The target is a YhbY family RNA-binding protein from Candidatus Stercoripulliclostridium.

Target sequence: MINSRQRSELRAMANGVEAIFQIGKAGVTEALAEELVGALKARELVKITVLRTAEGTMKELMDEVCTMTGADPVSVCGRKLVIYKAPEDRSKAKIKV

Starting minibinder: GYYFEEHLSPEERRIAYRFRQGLFRAYQAALAELERRGGSPEERRAVFEAVREIWRAFHRLFQ

Modelled complex:
């Protein structure tokens, strides 16, 4: 689990991350979760747009996303979720936090 | 914050974190086993849905 200092640093980095994933009315699907797992391996820090058609609160959706991807929650800002997952081999980390 | 666990005690947060990480590892192991057996997309979705329901049941304990 990332600590509060690490979370703060990741939030600052998230401003430069483009939100290329979306949660819509289907919610967090198996297909989306698998895409996010792959994206986290490649990028470590991922931003997701929650469309207004999605059901559930931003907190509930963040919790579900993190559960189904193994990621740590970084931030919720408006309708954007930011998640992070370090590689298992920390020496391969692209983001140093 | 913006995270459901933020209102939990430190002990409750540790329990929830351990459970969530264990559940995710079990999910990944089940997917790997299905891959070895040539499991169908429907079998993958069924595992996903089961994992999600287990988490939702656990989450309700802290509501």
């Amino acid at each position: 689990m990332i600590n509060s200092r690490q979370r703060s640093e990741l939030r600052a980095m998230a401003n430069g991350v483009e939100a290329i994933f979306q949660i819509g009315k289907a919610g967090v699907t198996e297909a989306l979760a698998e895409e996010l797992v792959g994206a986290l391996k490649a990028r470590e820090l991922v931003k997701i747009t929650v469309l207004r058609t999605a059901e559930g609160t931003m907190k509930e959706l963040m919790d579900e996303v993190c559960t189904m991807t193994g990621a740590d929650p970084v931030s919720v800002c408006g309708r954007k979720l930011v998640i992070y997952k370090a590689p298992e081999d920390r020496s391969k980390a692209k983001i140093k936090v | 914050g913006y995270y459901f666990e933020e209102h939990l005690s430190p002990e409750e947060r540790r329990i929830a974190y351990r459970f969530r990480q264990g559940l995710f590892r079990a999910y990944q192991a089940a997917l790997a086993e299905l891959e070895r057996r040539g499991g169908s997309p429907e079998e993958r979705r069924a595992v996903f849905e089961a994992v999600r329901e287990i988490w939702r049941a656990f989450h309700r304990l802290f509501q």

Every structure and outcome here is a computed prediction, with no experiment to confirm it.

## Round 1

Binder Y17 contacts target M1, Q28 grazes target E34, F48 lies against target V28, T29, E30 and M68, and R52 bonds to target V28 and E64. What do Y to W at position 17, Q to G at 28, F to A at 48 and R to N at 52 do to the strength of the complex?

They weaken it greatly in the prediction, so the starting design remains the baseline. No reliable binding arrangement emerges. Losing the F48 ring is a plausible cause, but the mutations cannot be separated.

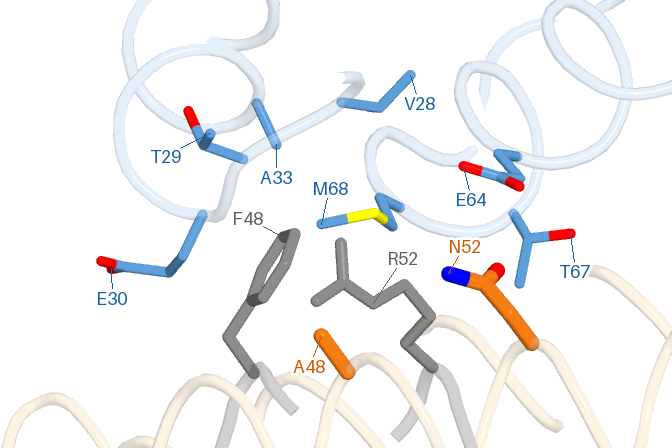
F to A at 48 and R to N at 52 (old side chains gray, new orange), near target V28, E30, E64 and M68 (blue). In every panel, a dashed line is a polar contact in that particular model; only those that persist from model to model count as bonds in the text.

## Round 2

Binder Y3 touches target P73 and H59 hydrogen-bonds to target D63, while E5 and I54 have no lasting partners. What happens to affinity with Y to S at position 3, E to D at 5, I to R at 54 and H to F at 59?

Predicted affinity holds steady, and the baseline stays. S3 still touches P73, while F59 leaves D63, suggesting that hydrogen bond is dispensable.

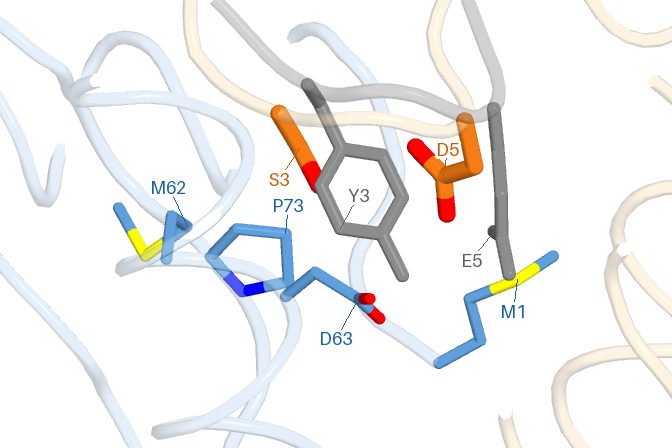
Y to S at 3 and E to D at 5, with target M62, D63 and P73.

## Round 3

Binder F24 rests on target M68, T69 and G70, where a helix ends. Would you expect F to H at position 24 to help engage the target?

No, it should hinder engagement severely, and is dropped. H24 hydrogen-bonds to the target's T67 backbone but leaves M68, and binder R20 loses its bond to the target's A71 backbone. A smaller, polar ring probably covers this spot poorly.

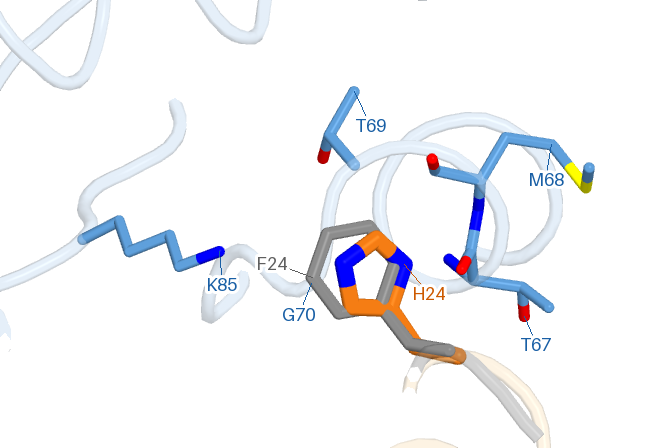
F to H at 24, with target T67 through G70.

## Round 4

Binder F48, in the second helix, nestles among target V28, T29, E30 and M68. What does F to Y at position 48 do to the complex?

It is predicted to weaken it greatly, so F48 stays. Y48 keeps those neighbours and hydrogen-bonds to the V28 and T29 backbone, but binder R52 loses its bond to V28 and binder R56 its salt bridge to target E64. Accommodating the hydroxyl apparently costs more than it returns.

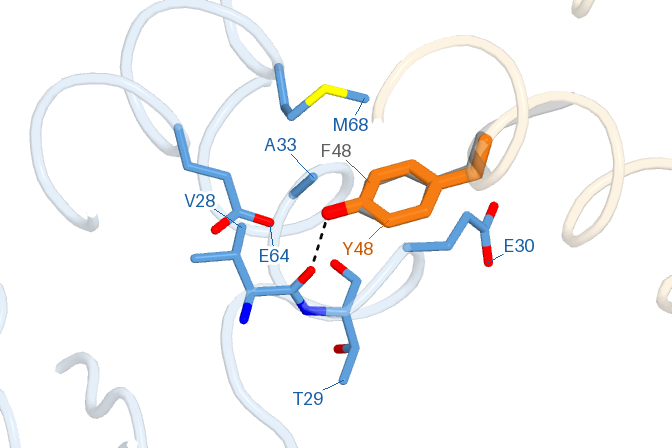
F to Y at 48, with target V28, T29, E30 and M68.

## Round 5

Binder G1 and R18 make no stable contact, Q28 grazes target E34, and H59 bonds to target D63. What happens to affinity with G to S at position 1, R to D at 18, Q to R at 28 and H to F at 59?

Predicted affinity rises, and all four join the baseline. R28 forms a salt bridge with E34 and leans on target V37. S1 brushes target R11, F59 brushes D63, and binder Y17 gains a hydrogen bond to target D72. The new charge pair is a likely contributor, though it is not tested alone.

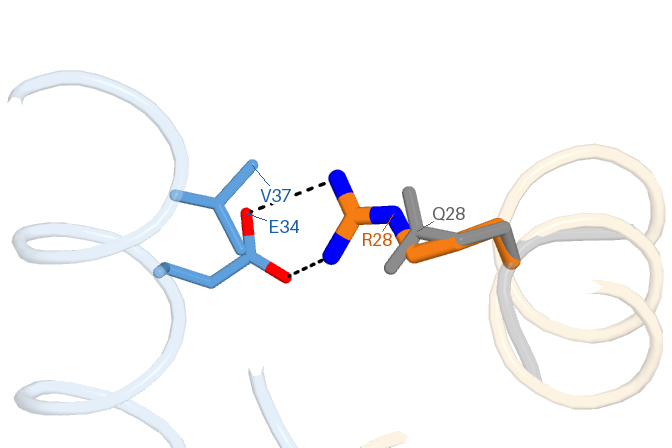
Q to R at 28, with target E34 and V37.

## Round 6

Binder F4, in the opening loop, touches target D63, and W55 hydrogen-bonds to target D63 and T67. Would you expect F to P at position 4 and W to M at 55 to aid engagement?

Yes, they should help, and both are kept. P4 sits against target M62, S75 and V76, and M55 against target D63, E64 and T67. Binder Y2 gains a backbone-to-backbone hydrogen bond with V76. Proline may steady the loop along the target's strand while flexible methionine fits its helix, but their shares are unknown.

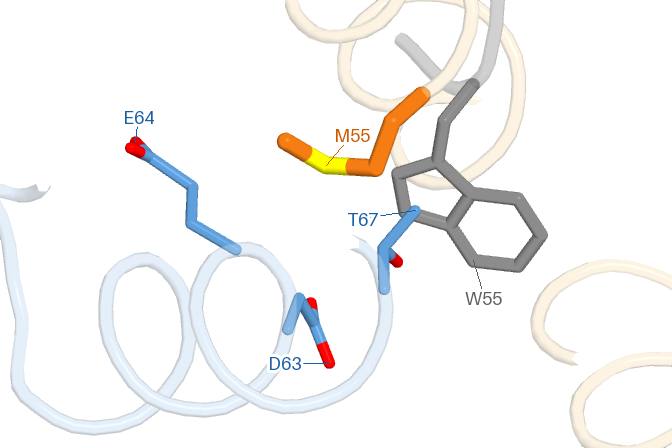
W to M at 55, with target D63, E64 and T67.

## Round 7

Binder R13, in the first helix, sits near another positive charge, target R7. What does R to Q at position 13 do to the strength of the complex?

Nothing notable is predicted, and R13 stays. Q13 only skims target M1. The repulsion it removes may be weak to begin with.

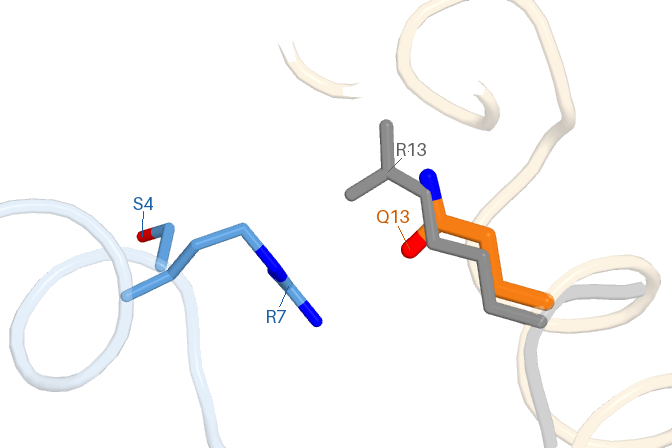
R to Q at 13, with target S4 and R7.

## Round 8

Binder P4 touches target M62, S75 and V76, and R45 grazes target E30. Binder R52 contacts target V28 and E64, and M55 covers target D63, E64 and T67. What happens to affinity with P to L at position 4, R to K at 45, R to E at 52 and M to A at 55?

Computed affinity holds steady, and none is kept. L4 meets target K59, M62 and V76, K45 still grazes E30, and A55 retains only T67. E52 touches target M68 but brings like charge near E64. The contacts do not explain this tolerance.

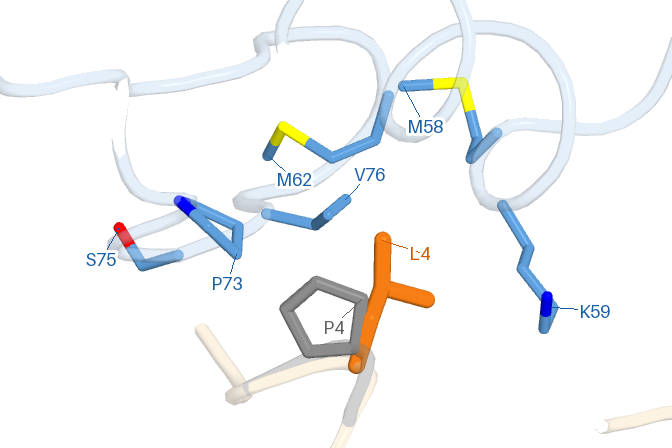
P to L at 4, with target K59, M62 and V76.

## Round 9

Binder Q63 ends the chain with no regular partner. Would you expect Q to K at position 63 to help?

No, modelled engagement seems unaffected, and the baseline stands. K63 forms a salt bridge with target E60, but a charge pair at a presumably mobile chain end may be worth little.

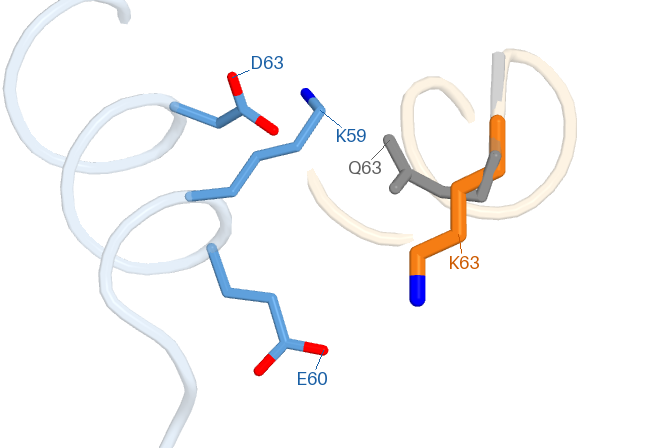
Q to K at 63, with target K59, E60 and D63.

## Round 10

Binder R14 touches target M1, while R52 bonds to the target's V28 backbone and lies against its E64. What do R to Y at position 14 and R to L at 52 do to the complex?

Its predicted strength hardly moves, and neither is kept. Y14 still touches M1, and L52 meets target E64 and M68, perhaps replacing the lost hydrogen bond with nonpolar contact.

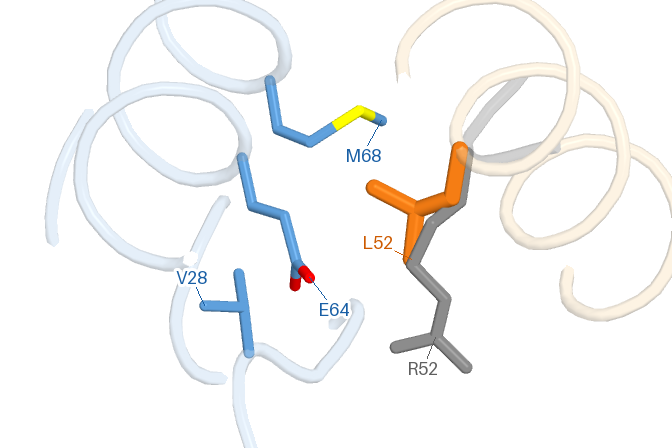
R to L at 52, with target V28, E64 and M68.

## Round 11

Binder A16, in the first helix, has no consistent target contact. What happens to affinity when A to R at position 16 is introduced?

Predicted affinity rises, and R16 enters the baseline. It forms a salt bridge with target D63, while several contacts shift elsewhere. Arginine probably supplies the reach and charge this acidic helix favors.

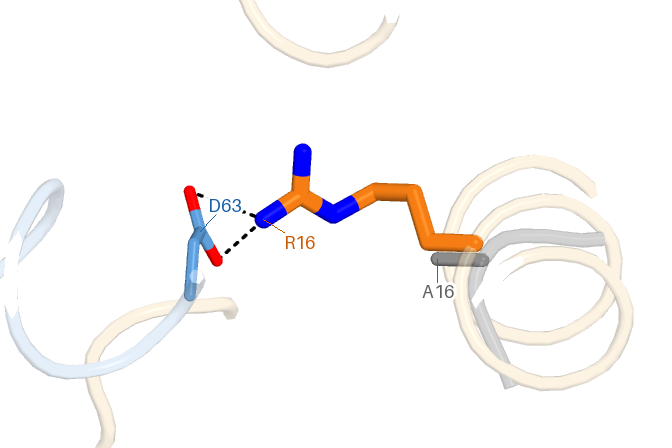
A to R at 16, with target D63.

## Round 12

Binder S1 hydrogen-bonds to target R11 and touches target C77. In the binder's second helix, R52 bonds to target V28, R56 pairs with target E64, and F59 touches target D63. Would you expect S to I at position 1, R to K at 52, R to M at 56 and F to M at 59 to help?

No, they should hinder engagement, and are discarded. I1 touches R11 and C77 without hydrogen bonding, and M56 leaves the target. K52 keeps V28 and pairs with E64, and M59 keeps D63. Lost polar contacts at 1 or 56 may be responsible, though neither is isolated.

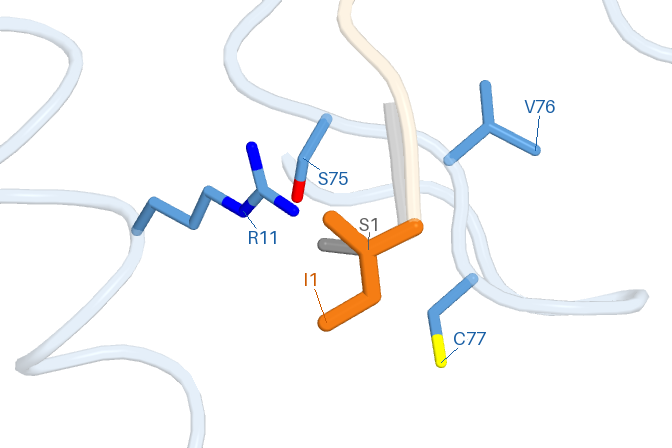
S to I at 1, with target R11 and C77.

## Round 13

Binder L31, in the first helix, just reaches target E34. What does L to F at position 31 do to the strength of the complex?

Nothing notable in the prediction, so L31 stays. F31 settles against target E30, a charged residue that probably offers a nonpolar ring little reward.

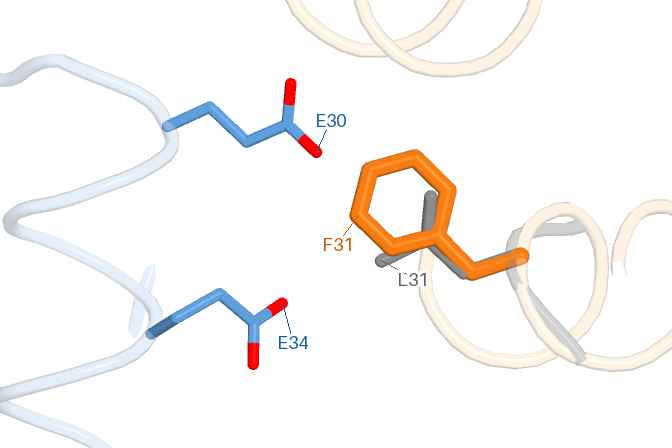
L to F at 31, with target E30 and E34.

## Round 14

Binder Y2 rests on target V76, their backbones hydrogen-bonded. What happens to affinity with Y to F at position 2?

Computed affinity is about level, and Y2 remains. F2 preserves these interactions and also touches target K59, so the hydroxyl appears unnecessary.

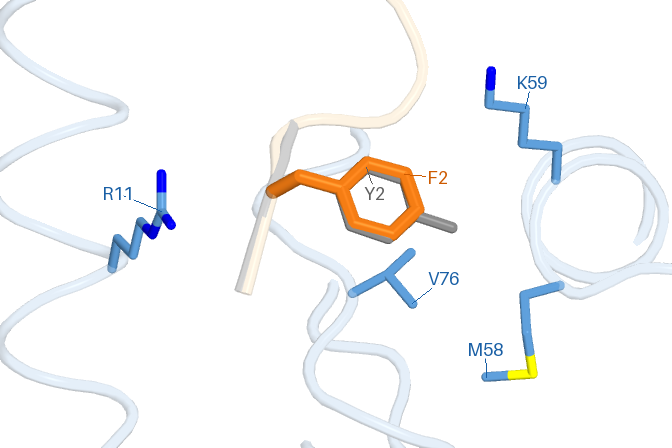
Y to F at 2, with target K59 and V76.

## Round 15

Binder S1 hydrogen-bonds to target R11 and lies against target C77. Would you expect S to D at position 1 to improve engagement?

No, predicted engagement is much the same, and S1 stays. D1 keeps C77 and forms a salt bridge with R11, seemingly an even exchange of polar interactions.

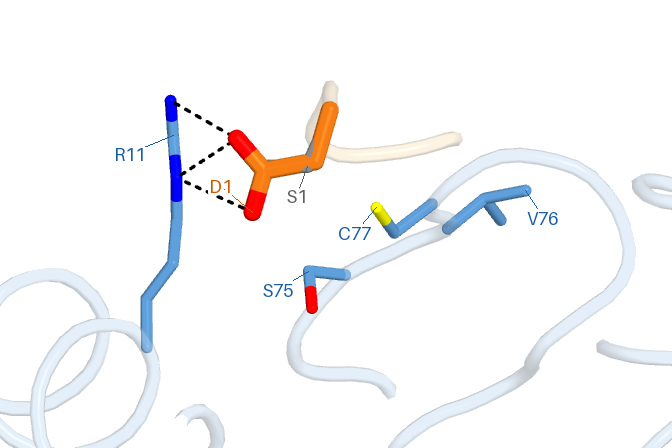
S to D at 1, with target R11 and C77.

## Round 16

Binder Y17 lies against target M1 and hydrogen-bonds to its backbone. What does Y to H at position 17 do to the complex?

Its modelled strength changes little, so Y17 remains. H17 still touches M1 and bonds to target D72 instead, which may compensate.

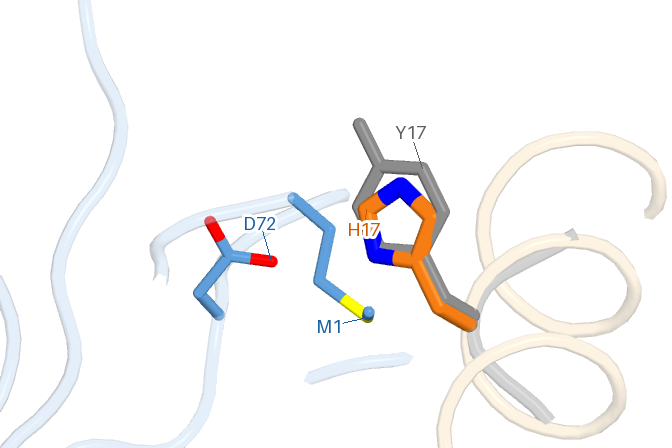
Y to H at 17, with target M1 and D72.

## What the target favors

The best design is the baseline from round 11, predicted to bind far better than the start. It carries S1, P4, R16, D18, R28, M55 and F59.

Final sequence: SYYPEEHLSPEERRIRYDFRQGLFRAYRAALAELERRGGSPEERRAVFEAVREIMRAFFRLFQ

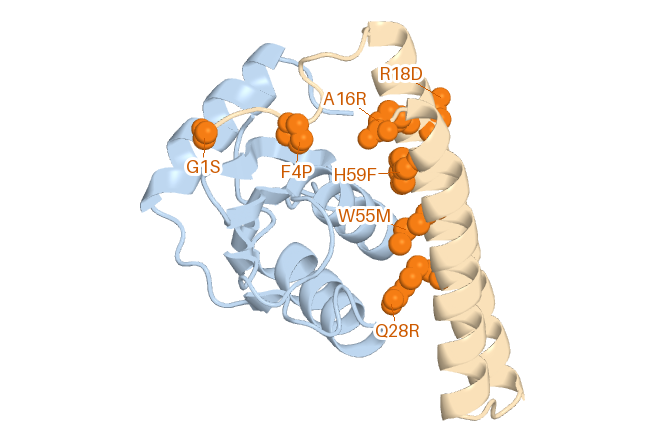
The final complex, target pale blue and binder pale orange, with side chains that differ from the start as orange spheres.

The predictions favor a hydrophobic core around target T67 and M68, built from binder L23, F24, Y27, F48, V51 and M55. Around it they favor long, positive side chains facing target acids: R16 with D63 has the clearest support, while R28 with E34 and R56 with E64 are changed only in combinations. The binder's opening loop appears to suit a polar residue at position 1, backbone pairing with target V76 at 2, and proline or perhaps leucine at 4.

Binder positions 13, 17, 31, 52 and 63 tolerate some change, and extra contacts at 31 and 63 bring no predicted gain. Above all, the predictions favor keeping phenylalanine at 24 and 48 and avoiding more polar rings there, even ones that add hydrogen bonds.